# Nanobody contacts with elongation factor Tu

The target is bacterial elongation factor Tu.

Target sequence: MLRGTKREEVERGQVLAKPGSITPHTHFTGEVYVLSKEEGGRHTPFFNNYRPQFYFRTTDVTGAIELPKDKEMVMPGDNVTITVKLIAPIAMEEGLRFAIREGGRTVGAGVVSKIIE

Starting nanobody, numbered sequentially along the chain: QVQLVESGGGSVQAGGSLRLSCVASGDIDSINEFGWFRQAPGKEREGVAALDTATGSTYYADSVKGRFTVSLDNAKNTVYLQMNSLKPEDTALYYCAALVFSYDSGGRLKLKRYWGQGTQVTVSA

Predicted starting complex, target first:
């Protein structure tokens, strides 16, 4: 990838730069890639109710992860569909990119695939 | 492809300062985040600081907040880690890292992290 993410795709939710131009949500599904240990991700799997930081544009917010019913854990290096319930609402739309962070590093990233609430 | 070359490591007494540098080359426009990691002997590698290239936002591990500052000079494609008030527990091999985001043809997010070779920081009591 030579050009990276298109500026319009990355900034679509901020196009107007005005409060309330898109609607805030706390509950969504995301399609996520979890970095492997070698890539600087987690050294251990995570389970239901893992509560990392979710980074949207310029804001970190904590959210609880709910795994699919068939999945007891997520290993570093996996692609996974997760459900997230944020502790505070974030303006979002389907396709919005986010990072998943622990402390001083990104441990995964995803795209909002479905807004629940 | 991204290449990263660190410099600025060395030995210093507790309370001292060091500034690490990392020059990025290759497909640098694709980099979404620069990060600094460290690994002390017998410890797992840990994140220290990160900088989002689109927004300039910075993030730090709790153990270094207020003492370390990450910054980016876009003109030189160089990311810095200013380390002040160094403590013996900061002794580690420090790595520069670059995180690249992309999407496959099916719209699935893909990530890759590129690493430098590391630079040693040693803080004596």

All structures and binding outcomes here are predictions drawn from modeled target–binder complexes, not measurements.

## The CDR2 and CDR3 surfaces

The first trial makes the mutations D52F/T55M/R113N in the binder, and the variant is predicted to bind far more weakly than the starting design. Originally, D52 and T55 in CDR2 both meet the target's Y55, the threonine through a hydrogen bond, while R113 in CDR3 hydrogen-bonds to the backbone of the target's E39 and T106. The variant has no reliable placement on the target. Hydrophobic side chains in CDR2 and a shorter one at 113 could each disrupt these interactions, but their effects cannot be separated. The starting design is kept.

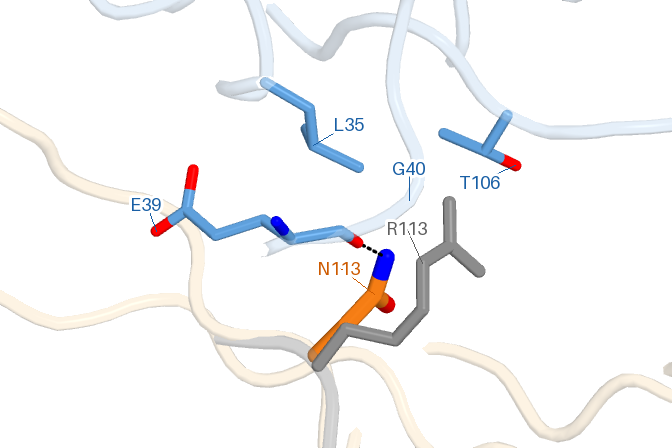
R113N beside target L35, E39, G40 and T106, with the old side chain in gray, the new one in orange and target residues in blue. Each close-up shows one of several predicted models, with close polar atoms joined by dashes; the text counts only contacts that most of the models share.

The second trial, L109K in CDR3, also gives much weaker predicted binding and is set aside. The leucine rests on the target's A109 and G110, a small nonpolar patch on a strand. With lysine, the model finds no convincing complex, perhaps because that patch offers nothing to compensate a positive charge and the target's R97 lies nearby.

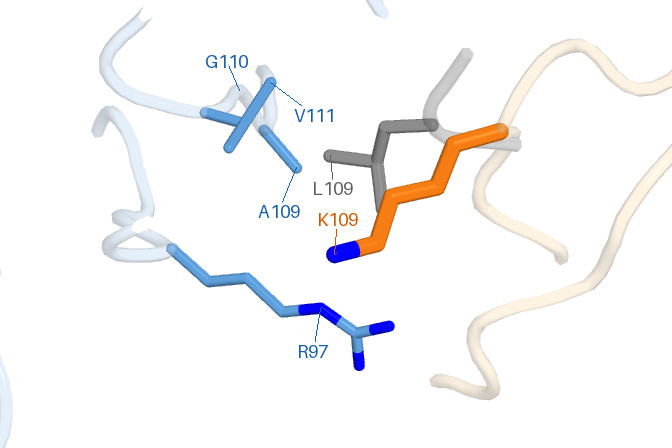
L109K near target R97, A109, G110 and V111.

With N32S/Y59T/Y103A, the third trial, the binder is expected to bind far more weakly, so the starting design stands. Its Y59 in CDR2 lies against the target's Y55, D60 and R101. Its N32 in CDR1 only grazes target R97, as Y103 in CDR3 grazes R97 and V111. Removing two aromatic rings may cost packing or loop support, but the variant's position is too uncertain to assign a cause.

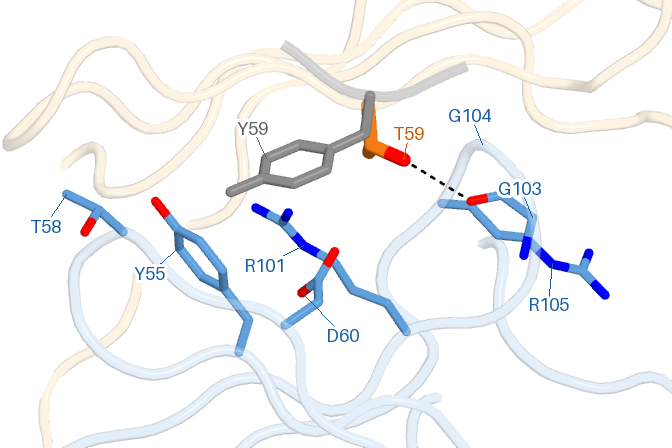
Y59T among target Y55, T58, D60, R101 and G103 to R105.

## CDR3 opposite the target's R97

The fourth trial tests F101L, which is predicted to bind much more weakly and is dropped. The binder's F101 lies against the target's R97 and A109, whereas the leucine variant settles into no dependable pose. A flat aromatic ring can interact favorably with an arginine in a way leucine cannot, so hydrophobicity alone appears insufficient here.

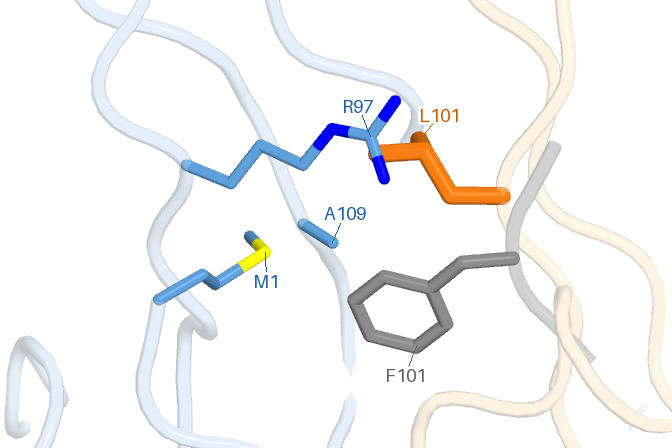
F101L next to target M1, R97 and A109.

The fifth trial puts F101E at the same position, and the binder is predicted to bind more tightly. Glutamate gives up the contact with the target's A109 but still lies along R97, now forming a salt bridge with it. The binder's R113 also gains a hydrogen bond to the backbone of target G40. Together, the three side chains suggest that this position needs a good partner for arginine, with an opposite charge serving best. The F101E variant becomes the best design so far.

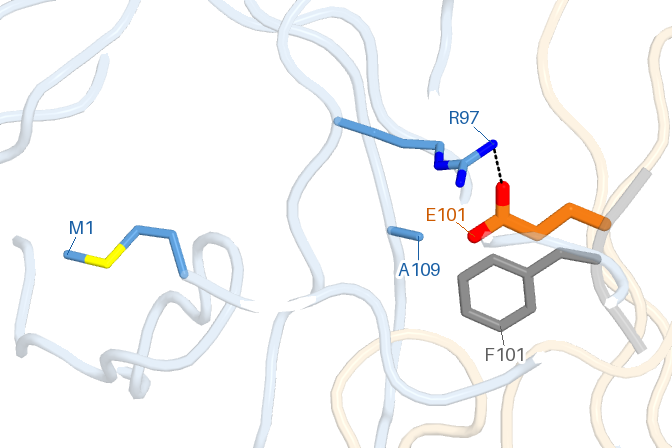
F101E next to target M1, R97 and A109.

## The rim and the CDR3 contacts with target T106

In the sixth trial, S30Q in CDR1 leaves predicted binding essentially unchanged. The serine merely brushes the target's R7, and the glutamine makes no lasting contact, as might be expected at the rim. A salt bridge appears elsewhere, between binder K110 and target D78, without evident benefit. The mutation is not retained.

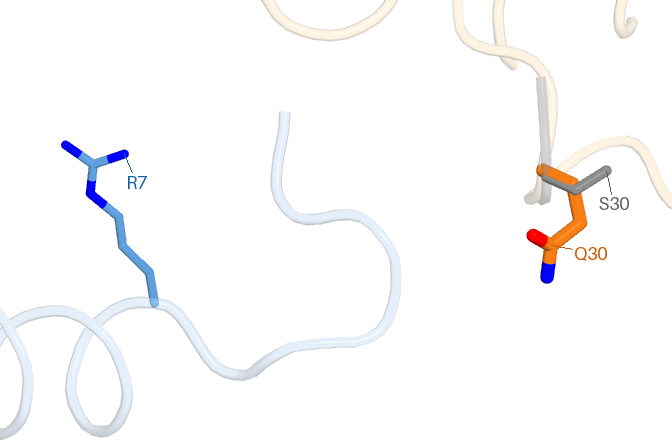
S30Q near target R7.

L99H, the seventh trial, is predicted to bind far more weakly than the best design so far and is discarded. L99 in CDR3 fits against the target's L35 and T106, and histidine leaves the complex poorly defined. A rigid, polar ring probably suits this largely nonpolar spot less well than leucine does.

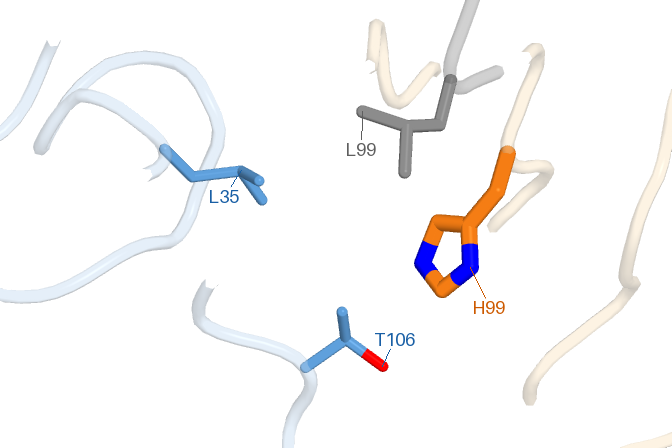
L99H beside target L35 and T106.

The eighth trial, R113V, brings a large drop in predicted binding, so the arginine stays. It lies along the target's E39 and hydrogen-bonds to the backbone of E39, G40 and T106. Valine has neither the reach nor the side-chain donors for this, and no credible pose emerges. As the only mutation in the trial, it singles out binder R113 as a likely anchor.

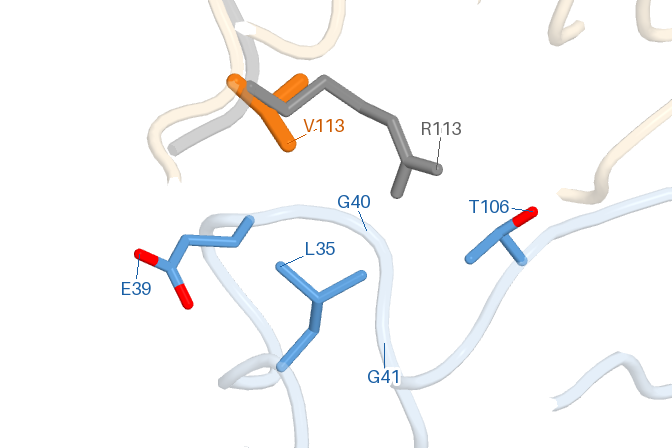
R113V, with the designs superposed, near target L35, E39, G40, G41 and T106.

For T53V in CDR2, the ninth trial, predicted binding is about the same. Neither threonine nor the similarly shaped valine holds a contact with the target, so exchanging a hydroxyl for a methyl group seems to matter little. The best design so far keeps T53.

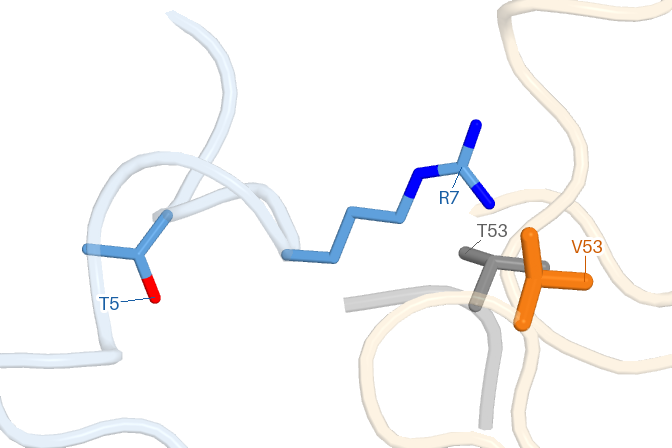
T53V near target T5 and R7.

## The target's R101–T106 segment and its neighbors

The tenth trial introduces Y59N, and the variant is predicted to bind more tightly. In the best design so far, the tyrosine touches only the target's R101. Asparagine preserves that contact and adds a hydrogen bond to the backbone of target E102. Elsewhere, binder S57 hydrogen-bonds to target R101, the backbones of binder Y60 and target G104 pair up, and binder F37 meets target G40. The smaller polar side chain may let CDR2 approach this glycine-rich turn more closely. Y59N is carried forward with F101E.

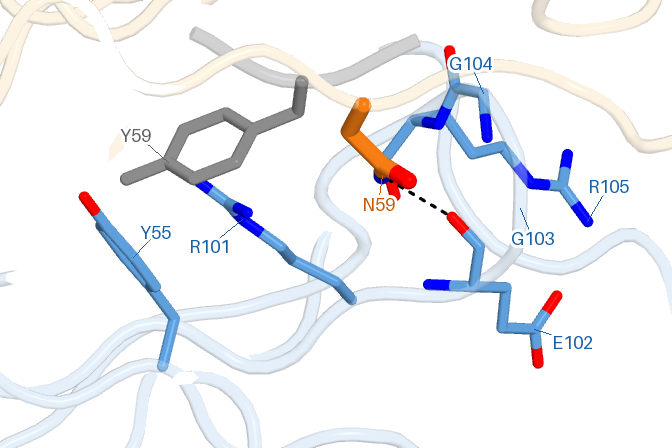
Y59N among target Y55 and R101 to R105.

In the eleventh trial, E33H/L111F/R113I is predicted to bind much more weakly and is not adopted. Beforehand, E33 in CDR1 hydrogen-bonds to the target's T106, L111 in CDR3 covers target Y33, L35, G108 and A109, and R113 holds the backbone of target E39 and T106. The variant docks differently. H33 meets target R97, I113 meets target Y33, and F111 lies on target E31, V32, Y33 and V111, with a backbone hydrogen bond to N79. These new contacts apparently fail to replace the old ones. Losing R113 could be enough, although this trial does not isolate it.

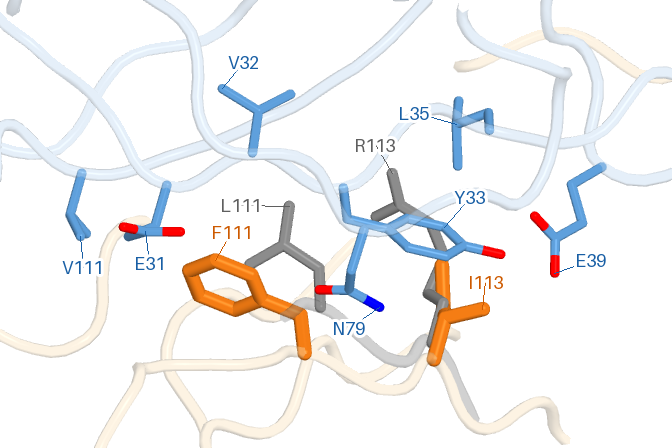
L111F and R113I, with the designs superposed, near target E31, V32, Y33, L35, E39, N79 and V111.

The twelfth trial combines A50H/G106S/L111P, and tighter binding is predicted. In CDR2, A50 scarcely reaches the target's G104, whereas histidine presses against both G104 and R105. In CDR3, P111 keeps only target A109 of the leucine's partners, and position 106 has no steady contact as either glycine or serine.

The binder also shifts. Its E33 gains contact with target R105 and a hydrogen bond to the T106 backbone, while its D52 replaces T55 as the hydrogen-bond partner of target Y55, and its S57 leaves that tyrosine. Histidine may fill a gap and proline may stiffen CDR3, but this trial alone cannot divide the credit. All three mutations enter the best design so far.

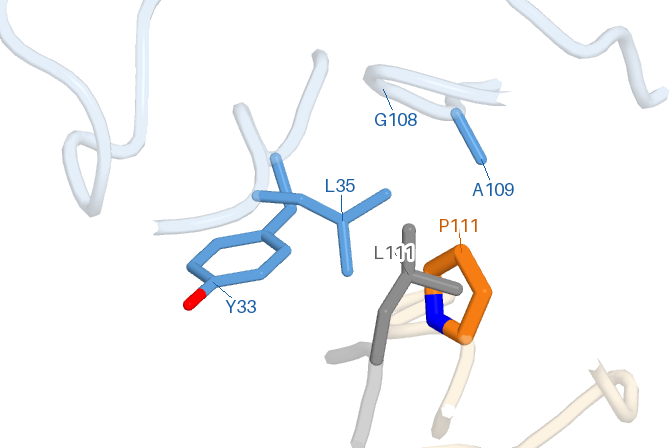
L111P beside target Y33, L35, G108 and A109.

H50A/N59Y/E101F, the thirteenth trial, restores three starting residues and is predicted to bind far more weakly. It removes H50 from the target's G104 and R105, N59 from its new seat on G103 and G104, and the salt bridge between binder E101 and target R97. No trustworthy pose remains. S106 and P111 therefore seem unable to sustain the interface without those residues, and the reversions are rejected.

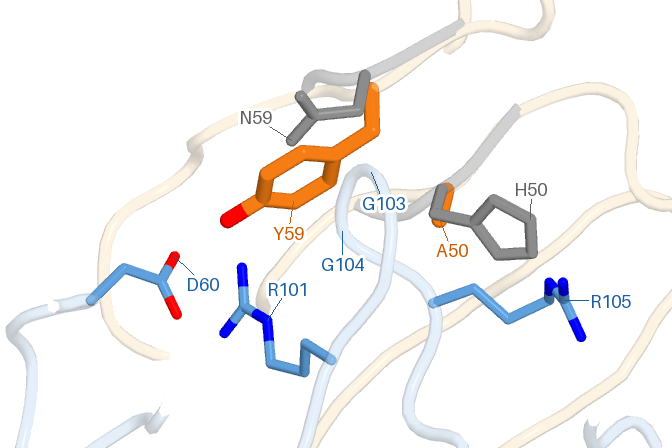
N59Y and H50A, with the designs superposed, near target D60, R101 and G103 to R105.

Predicted binding also falls steeply with L99P, the fourteenth trial, which is dropped. The binder's L99 now touches only the target's T106, yet without it the model cannot place the binder reliably. Proline shortens the side chain and constrains the backbone near the base of CDR3. Considered alongside L99H, this suggests that leucine provides both a nonpolar fit and support for the loop.

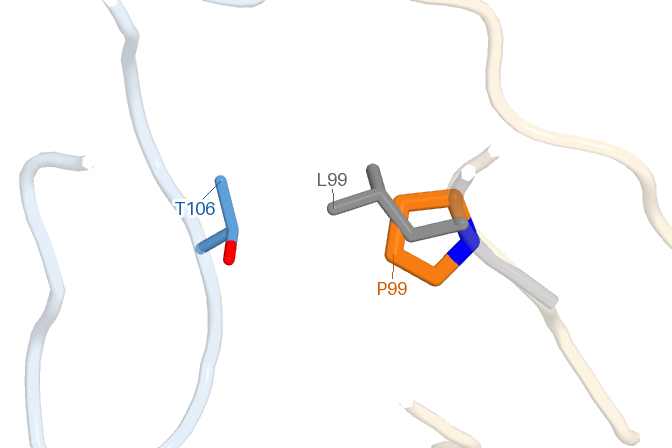
L99P, with the designs superposed, beside target T106.

The fifteenth trial makes H50A alone, and the variant is predicted to bind much more weakly. Alanine loses the target's R105 and only skims G104. The binder's D52, T55 and S57 resume their earlier contacts with target Y55, but D52 loses a salt bridge to target R101, and binder E33 loses its contacts with target R105 and the T106 backbone. The histidine thus appears to maintain the shifted arrangement as well as adding its own packing. It remains in the best design so far.

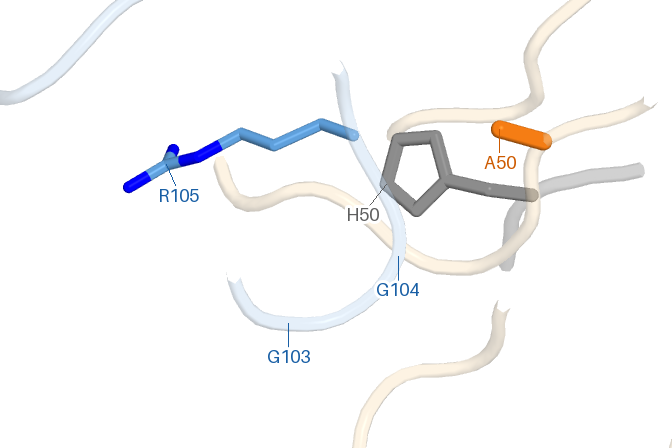
H50A beside target G103, G104 and R105.

With D52N in the sixteenth trial, the binder is predicted to bind about as tightly as before. Asparagine keeps the hydrogen bond to the target's Y55 but cannot form the salt bridge with target R101. The charge at this CDR2 position therefore seems dispensable when shape and hydrogen bonding are preserved. D52 is left in place.

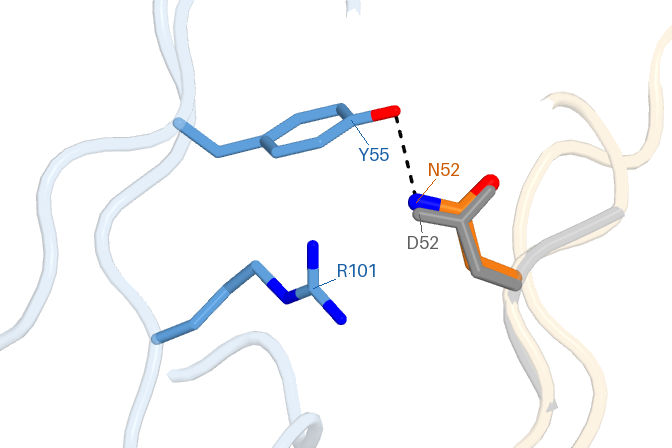
D52N near target Y55 and R101.

The seventeenth trial, N59S/L99G/R113G, yields far weaker predicted binding and is not kept. It trims the binder side chains that meet the target's G103 and G104 (N59), T106 (L99), and E39, G40 and T106 (R113), leaving no well-defined complex. Two glycines may also loosen CDR3. The result agrees with the single mutations at 99 and 113 but says little about serine at 59.

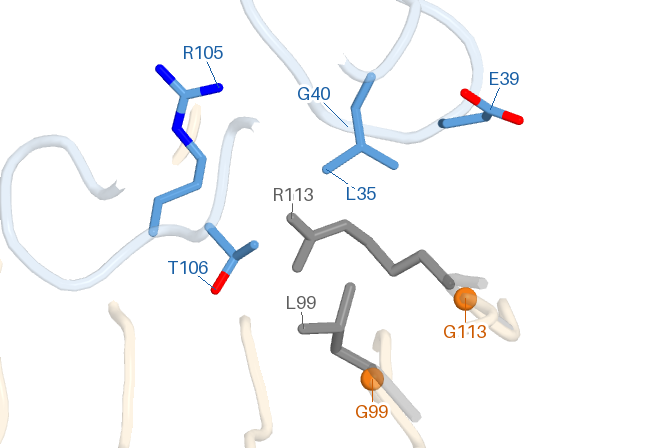
R113G and L99G, with the designs superposed, near target L35, E39, G40, R105 and T106.

## The interface as a whole

The best design overall comes from the twelfth trial and carries A50H/Y59N/F101E/G106S/L111P. Its interface is modeled with confidence, and it is predicted to bind far more tightly than the starting nanobody.

Final sequence: QVQLVESGGGSVQAGGSLRLSCVASGDIDSINEFGWFRQAPGKEREGVAHLDTATGSTNYADSVKGRFTVSLDNAKNTVYLQMNSLKPEDTALYYCAALVESYDSSGRLKPKRYWGQGTQVTVSA

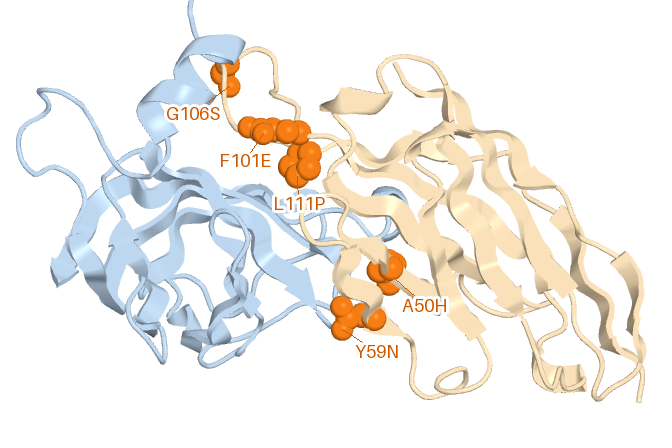
The final complex, with the target in pale blue, the binder in pale orange and the side chains that differ from the start as orange spheres.

In CDR3, the predictions favor an acidic residue at binder position 101 to pair with the target's R97, and arginine at 113 to reach the backbone around target E39 and T106. They favor leucine at 99 against target T106, and at 109 against target A109 and G110. In CDR2, they favor histidine at 50 against target G104 and R105, and a compact polar asparagine at 59 beside the target's glycine-rich turn. Binder position 52 accepts aspartate or asparagine as a partner for target Y55.

Binder E33 and the framework residues F37, E44, R45 and W115 complete the modeled interface, though none is tested alone. Neither are S106 and P111, while the mutations tried at 30 and 53 make little difference. The predictions argue against shortening R113 or H50, placing histidine or proline at 99, putting a positive charge at 109, or offering the target's R97 a plain aliphatic side chain such as leucine at 101.